Biochemist: This site, on a nuclear transport factor 2 family protein from an uncultured Pseudoteredinibacter species, mixes aromatic and aliphatic side chains with charged ones. How can a minibinder cover the greasy parts without stranding a charge?

The target: MSYLDTVQALIEDWKRKDLDAVANYVTDDLVYFYAAGQAPINGKKAFRAFLETIKEHQQQPAWRIKRSAESVNTLFVEGVDDYVNPAGHHIQTPYVGIYEFRDGKISAWRDYFDFELLKKMETGEAPNEHYQALVKA

The starting binder, 65 residues long: MKDEADNFYFIMILIAIIIDPKASPEDKEEAKKKAYRYIKEFAKGNPHYKKVYESLLKLLKELLQ

Co-folded model of the target and the binder:
């Protein structure tokens, strides 16, 4: 499977809430920066536990990749993290994801997005037109 | 009074410390105490988040063993 195919399969398993399958796409020594500026999640075991933290928060996931590029052992994606929160607000966060691979599994994963704008949308605040343009295209 | 979304993401950050194998035992213990307190506050203010706080409490109980 290509790197893009692997991440697409991971997304489909996340949408089914199959957390064991999602964790199986990563190495035992994964380093996962879930938000720039926060300490990373270290290791598959911790990553699996972290997925439990957000599983019930992110309902009806429609996470999608808009485009991608590859370099040696690395996949770069532009995508939209898309879900409904428990309060019923529809969240669509444009993001860049970087996935480094070793032996067909993700060994490093970095998500880049505007965390403050995410928190505002979580309260039901509509994004401005420039943010909406990134989630539609 | 803080926004409900801020409370969830603050709790998420505390859980990330608790599960980080490189975090010190002292930092993990402090994060666990804070997480219990904030989950209870979060639950009181956010009834739609019942499944979320129940899942977080279950996780914390396992981590405090």
């Amino acid at each position: 499977m290509s790197y893009l195919d692997t991440v697409q399969a991971l997304i489909e398993d996340w949408k089914r809430k199959d957390l064991d399958a999602v964790a199986n796409y990563v190495t035992d020594d994964l380093v996962y920066f879930y938000a720039a500026g926060q300490a990373p999640i270290n290791g598959k075991k911790a990553f699996r536990a972290f997925l439990e933290t957000i599983k019930e928060h992110q309902q009806q996931p429609a996470w999608r990749i808009k485009r991608s590029a590859e370099s040696v052992n690395t996949l770069f994606v532009e995508g939209v993290d898309d879900y409904v929160n428990p309060a019923g607000h529809h969240i669509q966060t444009p993001y860049v994801g970087i996935y480094e691979f070793r032996d067909g599994k993700i060994s490093a994963w970095r998500d880049y997005f505007d965390f403050e704008l995410l928190k505002k949308m979580e309260t039901g605040e509509a994004p401005n037109e420039h943010y909406q343009a990134l989630v539609k295209a | 009074m803080k926004d409900e979304a801020d409370n969830f993401y603050f709790i998420m950050i505390l859980i990330a410390i608790i599960i980080d194998p490189k975090a010190s035992p002292e930092d993990k213990e402090e994060a666990k105490k804070k997480a219990y307190r904030y989950i209870k506050e979060f639950a009181k203010g956010n009834p739609h988040y019942k499944k979320v706080y129940e899942s977080l409490l279950k996780l914390l109980k396992e981590l405090l063993q």

Structural biologist: We can compare each mutant with the baseline, the best design so far. All the structures and binding effects here are predicted, not measured.

Biochemist: Take the binder's I to V at position 19, in helix 1, with D to N at position 20 and K to T at position 22 in the following loop.

Structural biologist: Computed binding hardly moves, so the baseline stays. V19 keeps the target's A46 and A49 but no longer reaches I41 or F50. N20 and T22 add hydrogen bonds to the target's P40 backbone and N42, respectively, perhaps offsetting that loss.

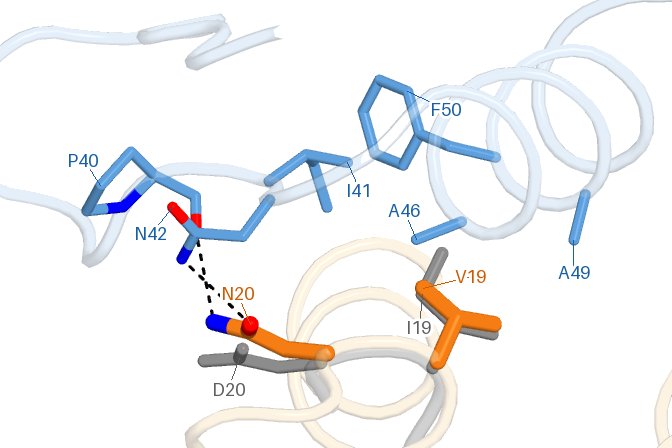
I to V at position 19 and D to N at position 20 near target P40, I41, N42, A46, A49 and F50, with old side chains gray, new ones orange and target residues blue. Throughout, dashed lines are the polar contacts of just the one model drawn; the description keeps to bonds found in a majority of the models.

Biochemist: What about I to V at position 19 with K to A at position 32 and E to R at position 62?

Structural biologist: Predicted affinity rises, and this becomes the baseline. In helix 3, R62 forms a salt bridge with the target's E52, which the old glutamate's charge would repel. That is a plausible cause, though not isolated. V19 retains only A46, and position 32 stays off the interface.

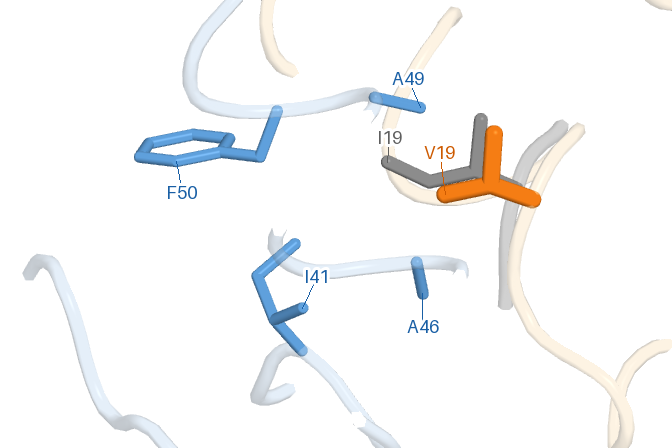
I to V at position 19, beside target I41, A46, A49 and F50.

Biochemist: And I to G at position 13, I to Y at position 15, K to T at position 22 and K to Y at position 51?

Structural biologist: Computed binding goes down sharply. The tyrosines lean on the target's T53 and E56, but G13 gives up Q38 and T22 leaves N42. Glycine may also destabilize helix 1.

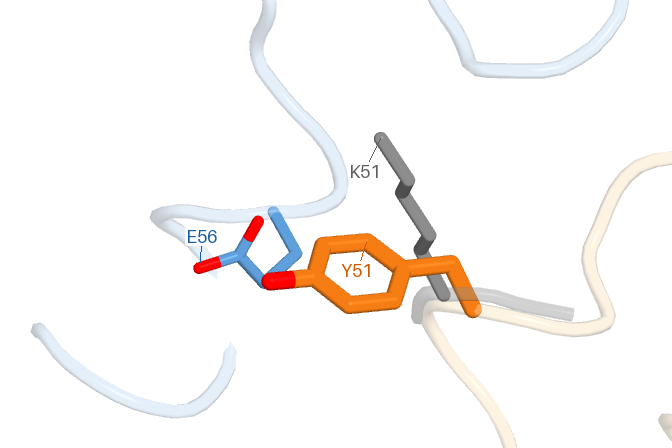
K to Y at position 51, beside target E56.

Biochemist: Suppose we combine Y to Q at position 9, I to L at position 15 and K to E at position 22.

Structural biologist: That is predicted to impair binding severely, with no reliable placement of the binder. In the baseline, Y9 on helix 1 lies against the target's F115 and hydrogen-bonds to Y83 and E122. Losing that ring is my suspect, but the other replacements could contribute.

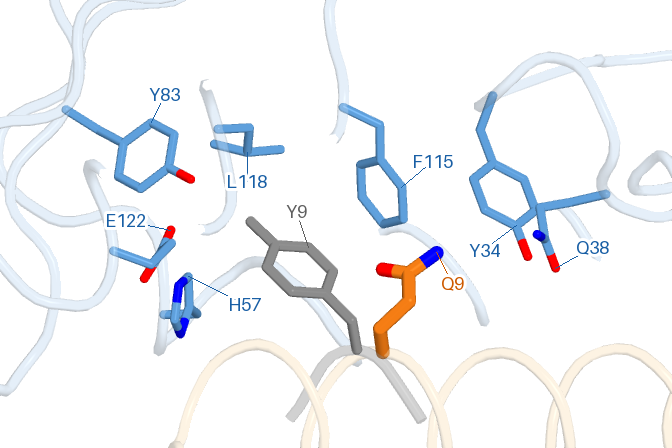
Y to Q at position 9, among target Y34, H57, Y83, F115, L118 and E122.

Biochemist: What does P to A at position 21 do alone?

Structural biologist: Predicted affinity falls. P21 rests against the target's N42, whereas alanine does not, and the binder's D20 loses its hydrogen bond to N42 too. Proline's rigid ring probably holds this loop in shape.

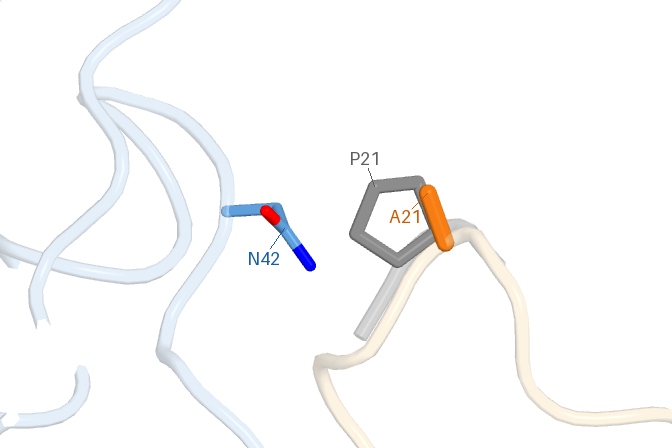
P to A at position 21, near target N42.

Biochemist: How about A to D at position 5, V to F at position 19 and K to N at position 51?

Structural biologist: Computed binding drops steeply, and the modelled complex is too uncertain to read. The baseline suggests two hazards: D5 would put an acid beside the target's E122, and F19 could be too bulky against A46.

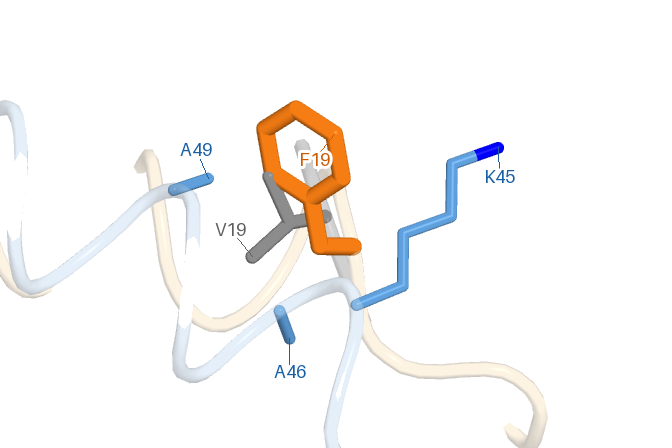
V to F at position 19, near target K45, A46 and A49.

Biochemist: And I to A at position 13, by itself?

Structural biologist: It is predicted to improve binding, and we carry it forward. Isoleucine pressed against the target's Q38, while alanine just grazes Q38 and Y34. The contacts don't explain the gain. Alanine does favor helices, unlike the glycine tried earlier.

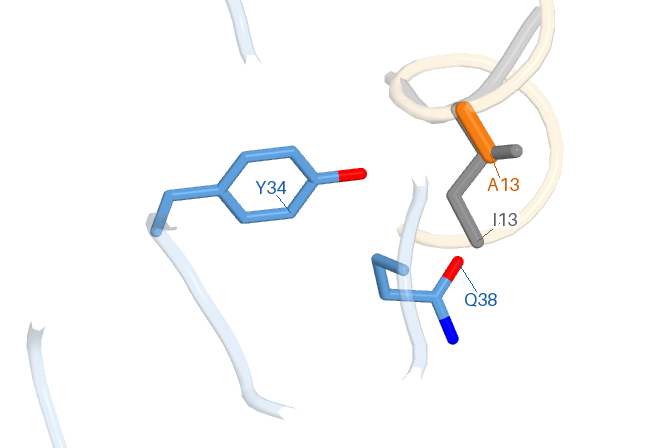
I to A at position 13, beside target Y34 and Q38.

Biochemist: Consider I to Y at position 15, L to M at position 59 and R to H at position 62.

Structural biologist: Predicted affinity falls a long way, and no dependable binding geometry emerges. In the baseline, L59 covers the target's E52 and T53 while R62 pairs with E52. Histidine, shorter and mostly neutral, is unlikely to preserve that bridge. Y15 also features in an earlier large loss, so the blame is uncertain.

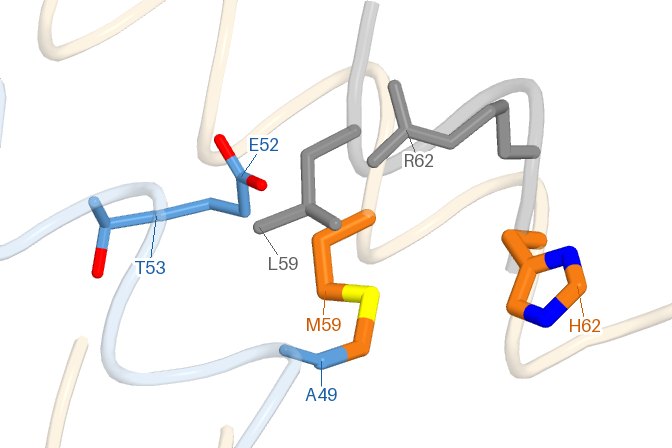
L to M at position 59 and R to H at position 62, near target A49, E52 and T53.

Biochemist: What happens with A to V at position 5, early in helix 1?

Structural biologist: Computed binding is essentially unchanged, and A5 stays. Valine reaches beyond the target's E122 to K119 and T123, but the binder's D3 loses T123 and M12 loses T53, so the changes may cancel.

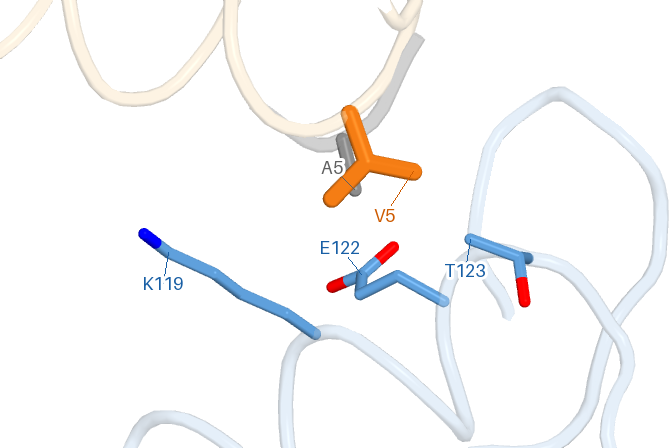
A to V at position 5, beside target K119, E122 and T123.

Biochemist: Take A to L at position 5, D to E at position 6, A to G at position 43 and H to A at position 48.

Structural biologist: Computed binding goes up, giving a new baseline. L5 reaches the target's hydrophobic F115 and L118, as well as K119 and E122. E6 keeps the salt bridge to K119 and adds F115, though it nears the like-charged E116. G43 is off the interface, and A48 only brushes the target's P86 and A87. The binder's Y9 loses its hydrogen bonds but gains Y34. Burying more greasy surface may explain the rise, though no replacement is isolated.

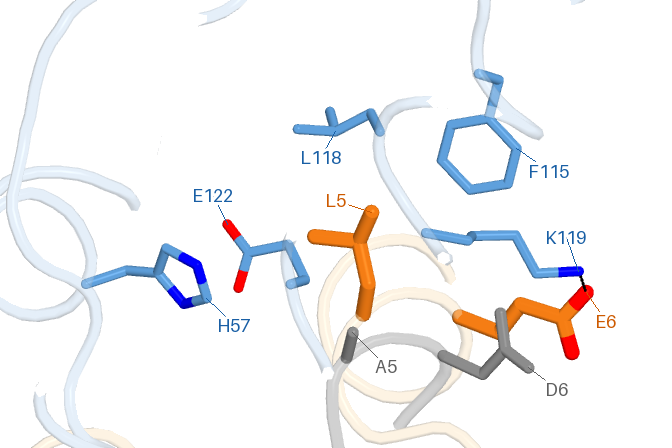
A to L at position 5 and D to E at position 6, near target H57, F115, L118, K119 and E122.

Biochemist: What about D to S at position 3, N to D at position 7, P to I at position 21 and S to K at position 55?

Structural biologist: Together they are predicted to impair binding greatly. The binder's K55, in helix 3, gains a salt bridge to the target's E56, but I21 loses N42, as alanine did. S3 still skims K119, and D7 has no lasting partner. Losing the proline seems the likeliest cost.

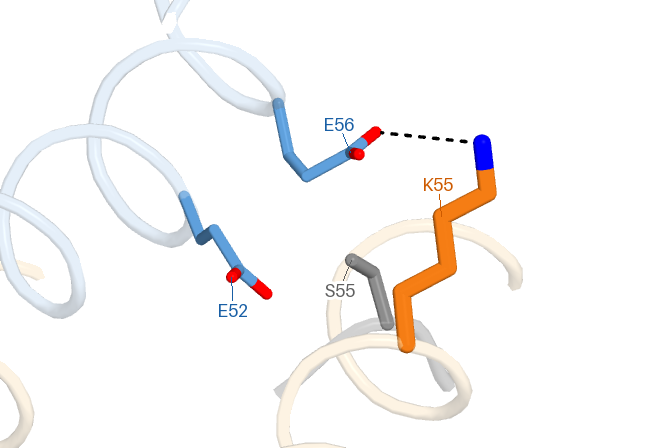
S to K at position 55, near target E52 and E56.

Biochemist: And D to L at position 3, L to F at position 5 and L to A at position 59?

Structural biologist: Predicted affinity falls. L3 picks up the target's T123, and F5 meets the same residues as leucine. A59, however, trades E52 and T53 for A49, and contacts shift along helix 1. A smaller side chain may support helix 3 less well against the target.

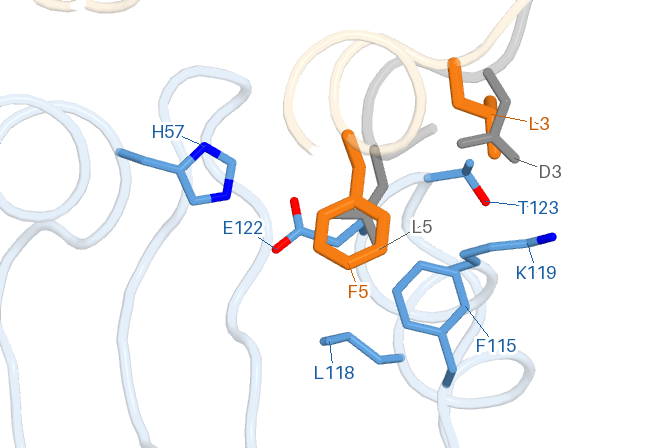
L to F at position 5 and D to L at position 3, near target H57, F115, L118, K119, E122 and T123.

Biochemist: Suppose it is L to I at position 5, Y to L at position 9 and P to I at position 21.

Structural biologist: Computed binding goes down. I5 keeps only the target's E122, L9 holds F115 but exchanges Y34 for K119, and I21 again misses N42. Like valine, isoleucine branches close to the backbone, which may keep position 5 from reaching F115 and L118.

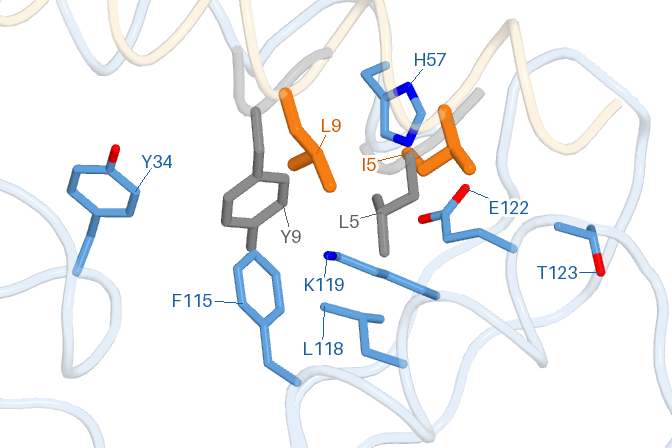
L to I at position 5 and Y to L at position 9, near target Y34, H57, F115, L118, K119 and E122.

Biochemist: How do D to S at position 3, A to V at position 16 and S to K at position 55 fare?

Structural biologist: Predicted affinity rises, and all three enter the baseline. On helix 1, A16 scarcely reached the target's I41, while V16 sits against both I41 and F50, apparently filling a hydrophobic gap. The binder's K55 again bridges to E56, and S3's contact is unchanged. Their return suggests that the earlier loss involving them came from D7 or I21, though V16 could be masking a cost.

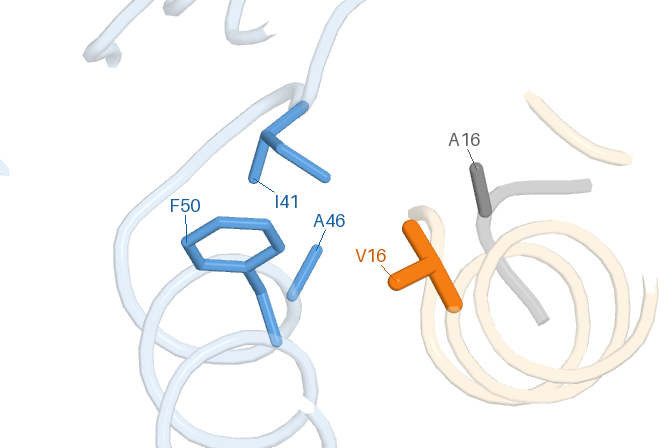
A to V at position 16, beside target I41, A46 and F50.

Biochemist: What of L to R at position 5, V to S at position 52, K to R at position 55 and R to E at position 62?

Structural biologist: Computed binding goes down heavily. R5 gains a salt bridge with the target's E122 and a hydrogen bond to Y83, but brings charge against F115 and L118. S52 loosens its hold on E56 and P86. R55 switches its bridge from E56 to E52, close to the target's own positive K55, and E62 loses E52. The binder's V16 also leaves I41 and F50. The new polar bonds apparently cannot repay all that.

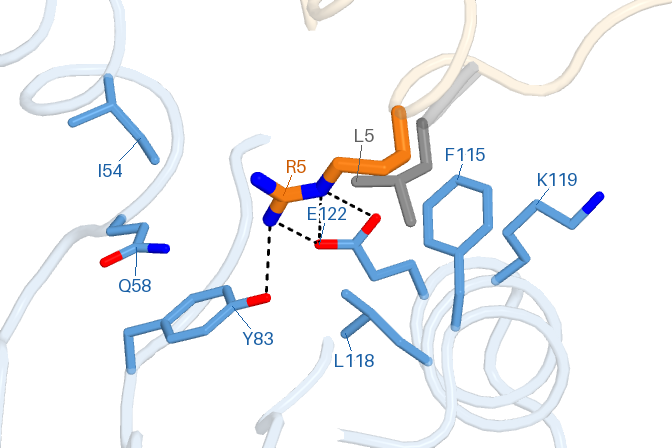
L to R at position 5, among target I54, Y83, F115, L118, K119 and E122.

Biochemist: And I to V at position 18, in helix 1?

Structural biologist: Predicted affinity holds about level, so I18 stays. Neither side chain has a persistent contact with the target.

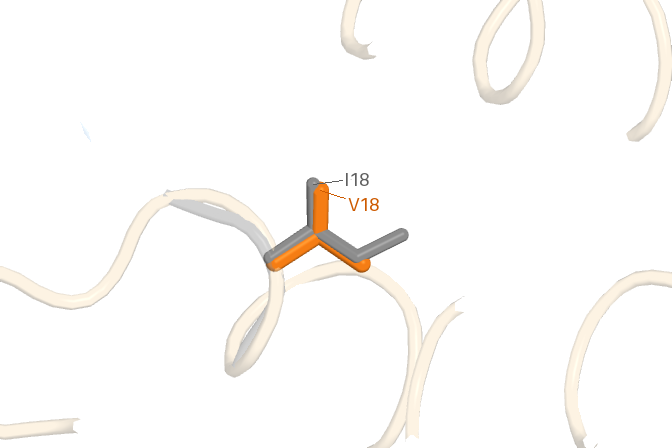
I to V at position 18, with no target residue close enough to draw.

Biochemist: Which design comes out best, and what does this target want?

Structural biologist: The baseline that gained S3, V16 and K55 is best, with a confidently modelled interface and far better predicted binding than the start.

Its sequence: MKSELENFYFIMALIVIIVDPKASPEDKEEAAKKAYRYIKEFGKGNPAYKKVYEKLLKLLKRLLQ

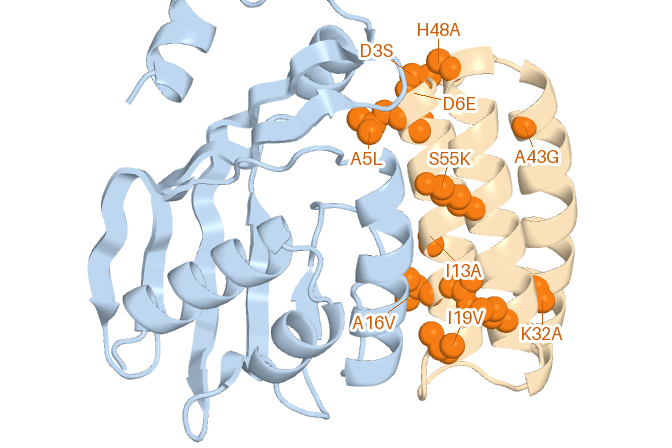
The final complex, with the target pale blue, the binder pale orange and side chains that differ from the start as orange spheres.

Structural biologist: The predictions favor a hydrophobic face on helix 1. The binder's L5 reaches the target's F115 and L118, and an aromatic Y9 meets Y34 and F115. F8 and M12, never varied, cover T53 and I54, while a compact V16 fits against I41 and F50. Position 13 prefers alanine to isoleucine, and the loop is best left with P21, which appears to hold D20 against the target's N42.

Around that face, they favor complementary charges: the binder's E6 for the target's K119, K55 for E56, and R62 for E52, with V52 and L59 adding nonpolar contact from helix 3. They argue against replacing P21 and, less firmly because those replacements came in groups, against charge at position 5, losing the ring at 9, glycine at 13, bulky rings at 15 or 19, and giving up the positive charge at 62.